Target, an AB hydrolase-1 domain-containing protein from Desulfobulbus sp.: MTTETFNTELAIPCQVGALEARILYRENTASCGVIICPPHPLLAGNMDNNVVQALAKTLCKHFPVLLFNYQGVGKSSSSEPDLPLFEFWDRLDASGDFSAIISDSRTVVNWSRKLFPQNHLIGYSFGALMAMHVAKKEQTASLTAITPPLNAYDFSALHHLQTPVTLFLAEQDDLVQSGTFVQHHKIPVITLSGTDHFFRTREKELAGLVQKTLA

Starting design, a 92-residue minibinder: MDPNERAFLTRADKMVEDYKKAYKKGLSLKMLKFMLYGLINLMDQRYRDEPEFKVDFDDYNDRVKAAKTSEELFDVFEDFVDDASDEVEKLH

The site includes a target helix carrying Phe86, Glu87 and Asp90, which meets the binder's helix 1 and the loop after it. Binder helix 2 lies across the target's Leu42, Leu43, Asp48, Asn50 and Phe198, while the target's Arg200 and Glu203 pair with opposite charges on the binder. All structures and outcomes here are computed by a model, and nothing is measured at the bench. Mutations are always in the binder, and each variant is compared with the template, meaning the best design so far.

With p.Lys25Asp, predicted affinity falls sharply. Lys25, on helix 1, rests against the target's Phe86 and forms a salt bridge with Glu87. Aspartate is shorter and puts a negative charge beside an acidic patch, which may be why the model cannot place this variant reliably.

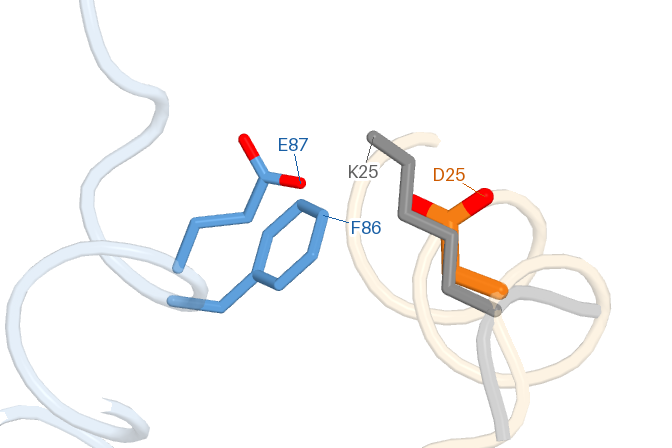
Here p.Lys25Asp is shown with the old side chain in gray, the new one in orange, and target Phe86 and Glu87 in blue. The close-ups each come from a single predicted structure, whose polar contacts are dashed; the text goes by what most predictions agree on, which may be fewer bonds.

The pair p.Leu27Gln and p.Arg48Lys is predicted to bind far worse. Both are loop positions: Leu27 touches the target's Phe86 and Asp90, and Arg48 pairs with its Glu203. No dependable binding mode emerges. Losing hydrophobic cover for Phe86 could be responsible, as could losing arginine's broad guanidinium group.

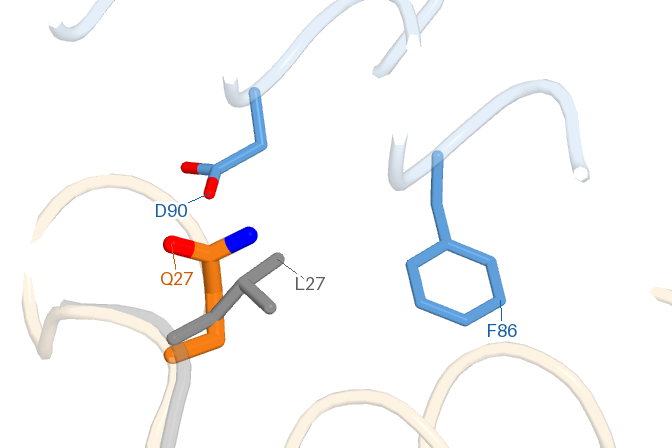
The p.Leu27Gln mutation, overlaid on the template's pose, with target Phe86 and Asp90.

With p.Gln45Tyr, predicted affinity rises greatly, and the variant becomes the template. Gln45, on helix 2, hydrogen-bonds to the target's Asp48 backbone and touches Asn50. Tyrosine gives up that bond but spreads over Asn50, Gln53, Ala54 and Glu203, so the ring probably helps by burying more surface. The binder also shifts: Phe8, Asp18 and Lys21 reach target Asp48, Leu42 and Glu87 respectively, while Lys25 leaves Glu87 and Leu27 leaves Asp90.

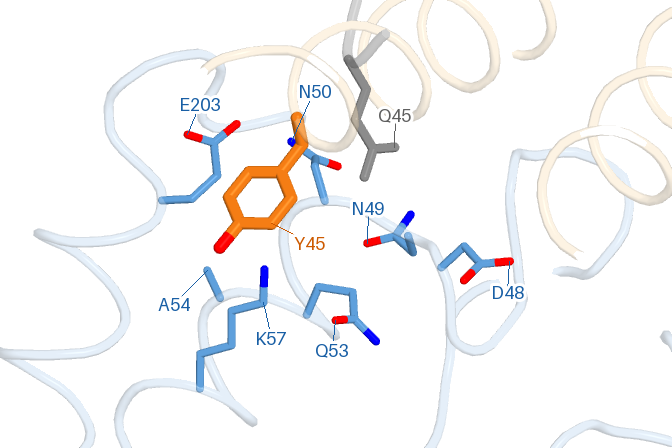
The p.Gln45Tyr mutation among target Asp48, Asn50, Gln53, Ala54 and Glu203.

Combining p.Ala22Arg with p.Tyr45Ser makes binding far less likely, by the model. The binder's placement becomes uncertain. Ala22 on helix 1 sits against the target's Phe86, where arginine may not fit, and serine is too small to cover the patch under Tyr45. Either could account for the loss.

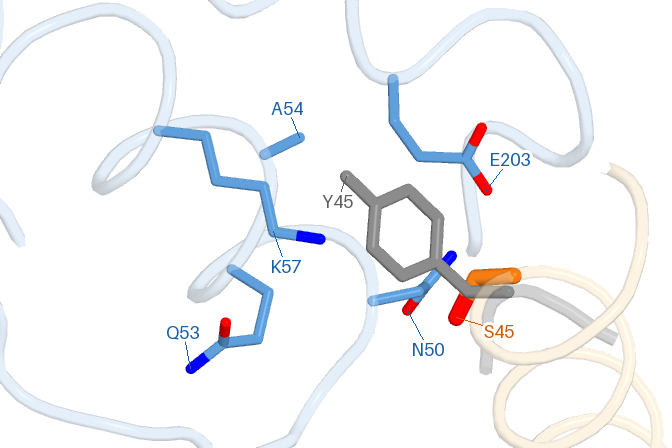
The p.Tyr45Ser mutation facing target Asn50, Gln53, Ala54 and Glu203.

The variant with p.Phe8Ala and p.Arg11Tyr, both on helix 1, is predicted to bind better and takes over as template. Ala8 still touches the target's Asp48 and adds a backbone hydrogen bond to it. Tyr11 loses arginine's salt bridge to Asp48, but lies against target Asn46 and Asp48 and hydrogen-bonds to Asn69. A small residue near a flat ring may let the helix sit closer, though the credit cannot be split.

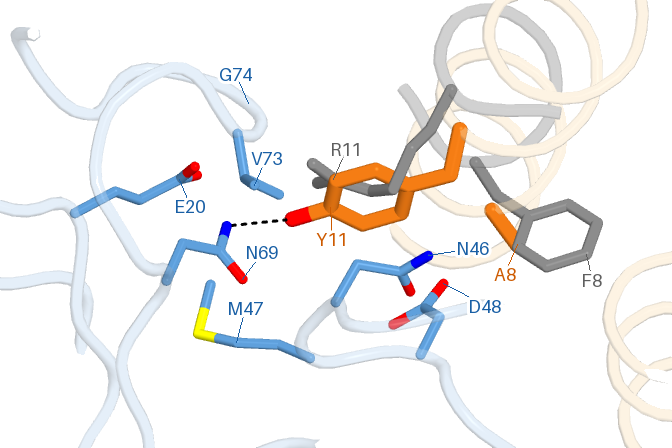
The p.Arg11Tyr and p.Phe8Ala mutations near target Asn46, Asp48 and Asn69.

Predicted affinity falls with p.Ala8Tyr. Tyrosine stays against the target's Asp48 and hydrogen-bonds to its backbone, yet the binder's Asn61 loses touch with target Arg200. Extra bulk here may disturb how the rest of the binder is seated.

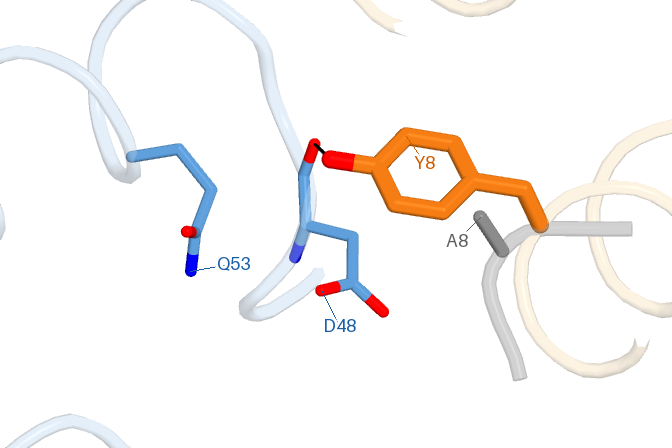
The p.Ala8Tyr mutation beside target Asp48 and Gln53.

On helix 2, p.Phe34Ala leaves predicted affinity about level and is not carried forward. Phenylalanine contacts the target's Leu175 and Phe198, whereas alanine meets Leu43. The ring appears dispensable, or else the new contact makes up for it.

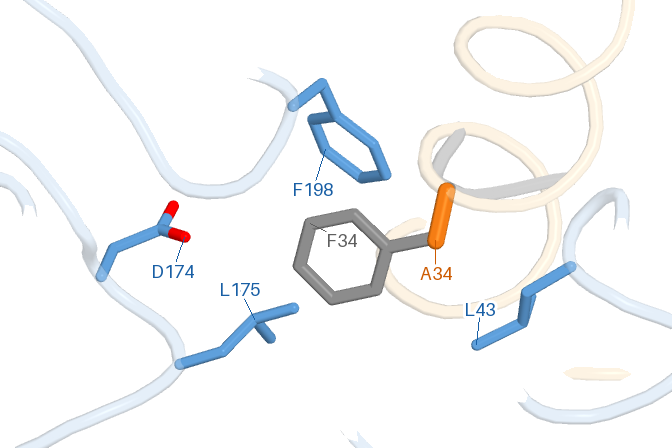
The p.Phe34Ala mutation with target Leu43, Leu175 and Phe198.

On helix 3, p.Asn61Asp is roughly equal to the template by the score. Aspartate keeps asparagine's contact with the target's Arg200 and adds a salt bridge, while binder Phe34 and Asn41 pick up target Leu43 and Asn50. Arg200 already pairs with the binder's Asp44 and Asp58, so another acid may have little to add. Asn61 stays.

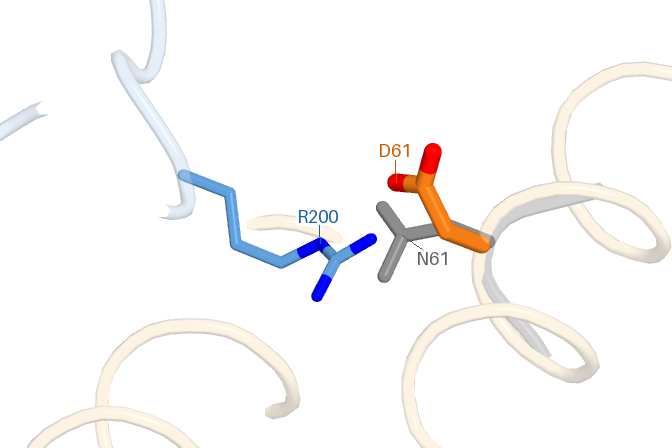
The p.Asn61Asp mutation next to target Arg200.

Together, p.Asn4Glu and p.Lys14Gln on helix 1 are predicted to bind about as well as the template, which is retained. Asn4 only grazes the target's Arg22 and Asp48, and glutamate instead hydrogen-bonds to its Asn7. Position 14 touches target Leu85 either way, and Tyr11 gains contacts with target Glu20 and Gly74. The new polar contacts may merely replace equally good ones with water.

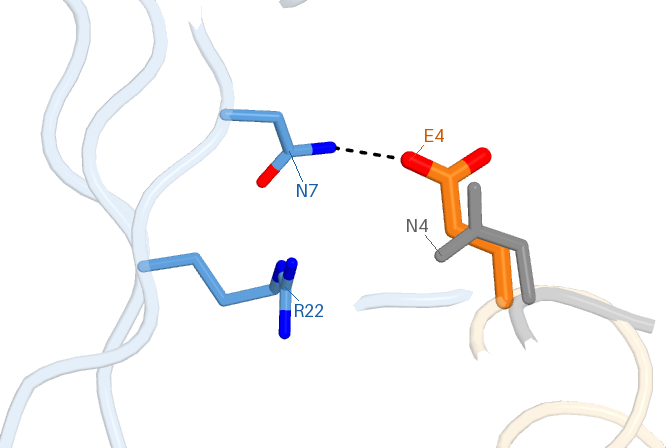
The p.Asn4Glu mutation near target Asn7 and Arg22.

A variant carrying p.Ala8Phe and p.Phe34Lys is less likely to bind, by the model. Phe8 lacks alanine's backbone hydrogen bond to target Asp48. Lys34 leaves target Phe198 and brings a charge alongside Leu43 and Leu175. Helix 1 also loses contacts with target Leu42, Glu87 and Asp90. This fits a preference for a small residue at position 8, though lysine among leucines could be costly too.

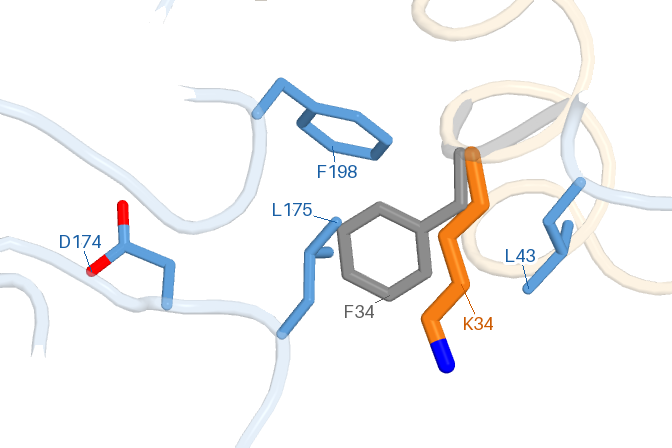
The p.Phe34Lys mutation with target Leu43, Leu175 and Phe198.

The single mutation p.Met15Gln is inferior by the score. Met15, on helix 1, rests on the target's Ala44. Glutamine keeps that contact and adds a hydrogen bond to the target's Leu42 backbone, so the contacts alone don't explain the drop. Possibly the new bond fails to repay the cost of stripping water from an amide.

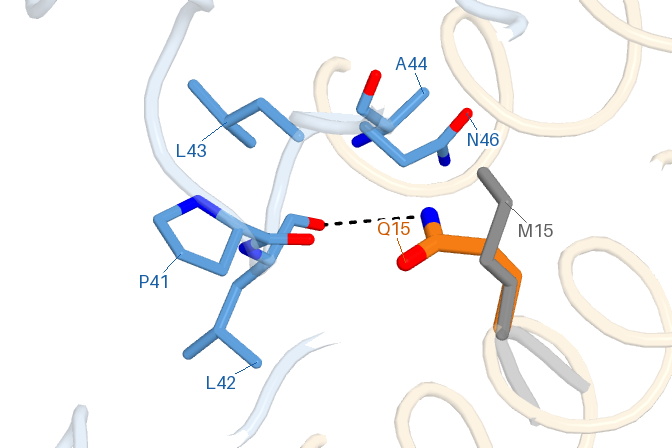
The p.Met15Gln mutation beside target Leu42, Leu43 and Ala44.

Introducing p.Tyr11Trp with p.Lys21Tyr sends predicted affinity down steeply. Tryptophan extends to the target's Val73 and Gly74 and hydrogen-bonds to Asp48 instead of Asn69. Tyr21, further along helix 1, reduces the salt bridge with target Glu87 to a hydrogen bond. Binder Lys25 turns from target Asp90 to Glu87, and Asp18 loses target Leu42 and Phe86. The larger rings may be propping the helix away from the surface.

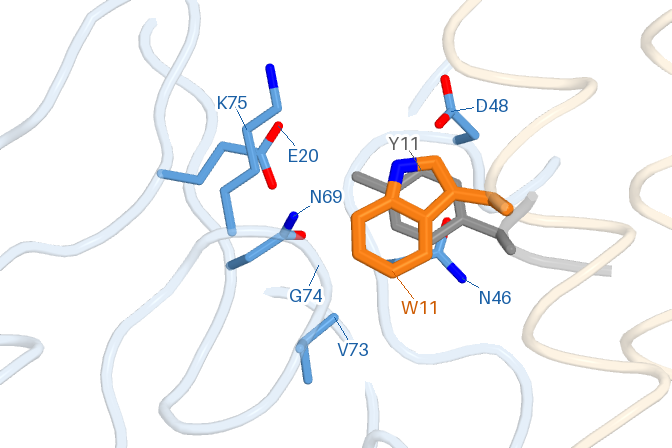
The p.Tyr11Trp mutation among target Asn46, Asp48, Asn69, Val73 and Gly74.

The combination of p.Met15Leu and p.Tyr45Glu is predicted to bind much worse. Leucine hardly reaches the target's Ala44, and glutamate retains only Asn50 from the tyrosine's patch, perhaps repelled by Glu203. The binder moves, and Tyr11 loses its hold on target Asn46, Asp48 and Asn69. Renewed contacts from binder Lys25, Leu27 and Met31 evidently do not compensate.

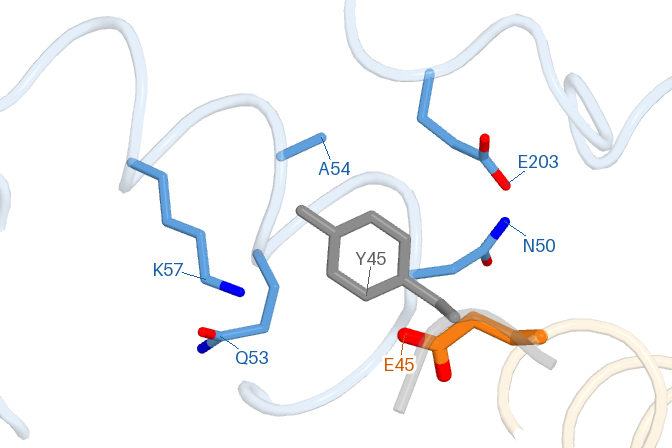
The p.Tyr45Glu mutation facing target Asn50, Gln53, Ala54 and Glu203.

With p.Leu42Lys and p.Asp58Asn, the design is far inferior by the score. The binder's Leu42, on helix 2, leans on target Asp48, whereas lysine only brushes Asn46 and Asp48 and forms no salt bridge. On helix 3, Asn58 offers target Arg200 a neutral hydrogen bond in place of a charge pair. Both losses are plausible causes.

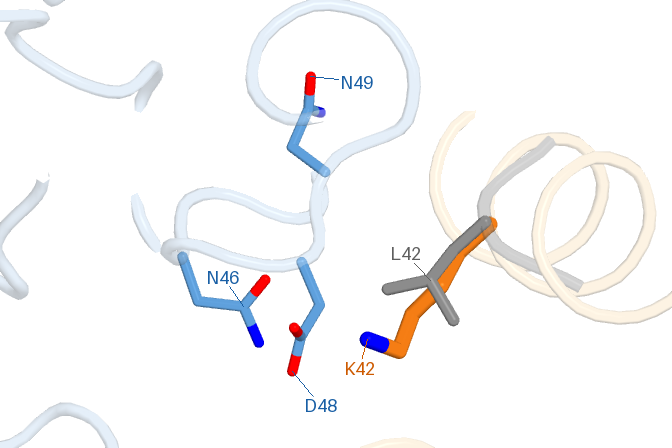
The p.Leu42Lys mutation near target Asn46, Asp48 and Asn49.

Pairing p.Lys21Asn with p.Asn41Phe gives a large fall in predicted affinity. Asn21 keeps the target's Phe86 but loses Glu87. Phe41, on helix 2, adds target Phe198 to the existing Arg200 contact. The binder shifts, with Tyr11 leaving target Asp48 and Asn69 and hydrogen-bonding to Asn46. The new ring may force that move, although the lost salt bridge is not tested separately.

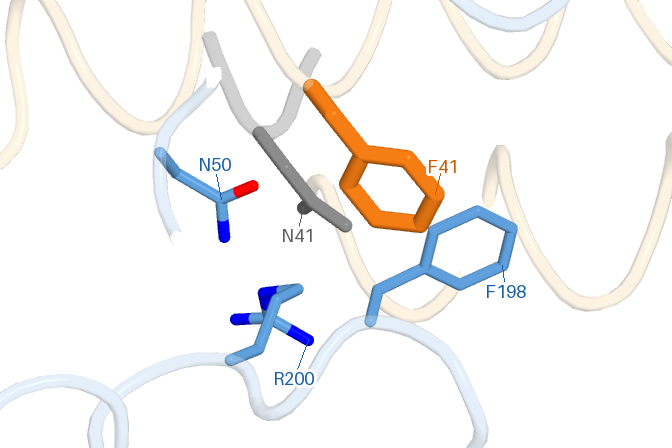
The p.Asn41Phe mutation with target Asn50, Phe198 and Arg200.

The variant with p.Lys21Leu and p.Leu42Thr is about as likely to bind as the template, by the model, and is not adopted. Leu21 keeps the target's Phe86 without Glu87, and Thr42 still touches target Asp48. Binder Asn4 and Tyr11 gain hydrogen bonds to target Arg22 and Glu20. Unless those mask a loss, the Lys21 salt bridge looks optional, which casts suspicion on Trp11 and Phe41 in the earlier pairs.

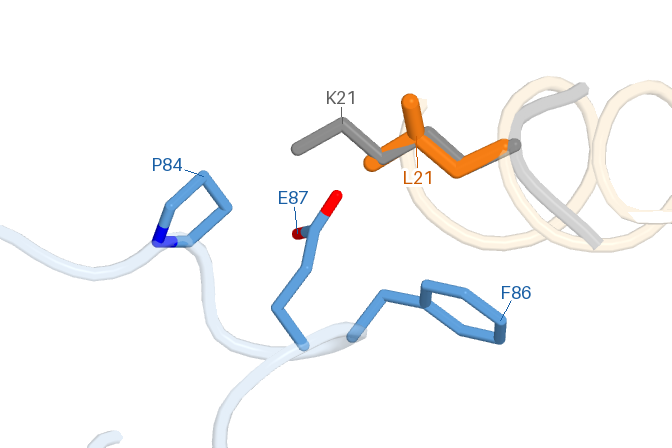
The p.Lys21Leu mutation beside target Pro84, Phe86 and Glu87.

Predicted affinity drops when p.Asn41Glu accompanies p.Phe57Trp. Position 41 touches the target's Arg200 before and after, with no salt bridge from the glutamate, and either ring at position 57 on helix 3 only skims that arginine. The contacts offer no clear explanation.

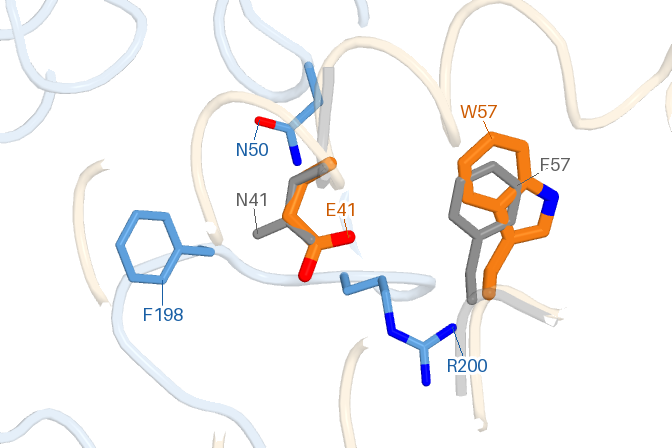
The p.Asn41Glu and p.Phe57Trp mutations near target Asn50, Phe198 and Arg200.

The best design overall carries p.Phe8Ala, p.Arg11Tyr and p.Gln45Tyr. It is predicted to bind far better than the starting design, and its interface is modelled with confidence.

Final sequence: MDPNERAALTYADKMVEDYKKAYKKGLSLKMLKFMLYGLINLMDYRYRDEPEFKVDFDDYNDRVKAAKTSEELFDVFEDFVDDASDEVEKLH

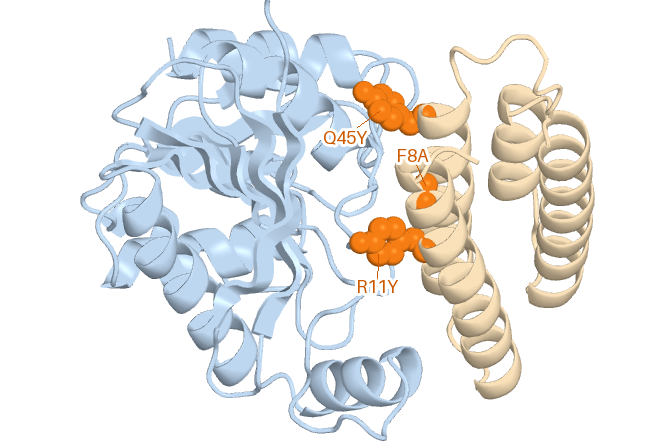
The final complex, with the target in pale blue, the binder in pale orange, and side chains that differ from the start as orange spheres.

For this target, the predictions most clearly favor tyrosine at binder position 45, covering target Asn50, Gln53, Ala54 and Glu203. Along the target's loop from Ala44 to Asp48, they favor a small residue at 8 together with tyrosine at 11, and methionine at 15.

The favored design surrounds target Phe86 with Asp18, Lys21, Ala22, Lys25 and Leu27, and sets Met35 against target Leu42 and Leu43 and Tyr37 against Phe198. It also matches charges, with acids at 44 and 58 for target Arg200, arginine at 48 for Glu203, and lysine at 25 for Asp90. Many of these positions are untested or changed only in pairs, so their individual worth is less certain. Alanine at 34 is tolerated, as is leucine at 21 with threonine at 42.

The predictions argue against an acid at 25, a large ring at 8 and glutamine at 15. More tentatively, they disfavor serine or glutamate at 45, tryptophan at 11, and larger replacements for Asn41. An added hydrogen bond or salt bridge is not enough by itself to raise predicted affinity on this surface.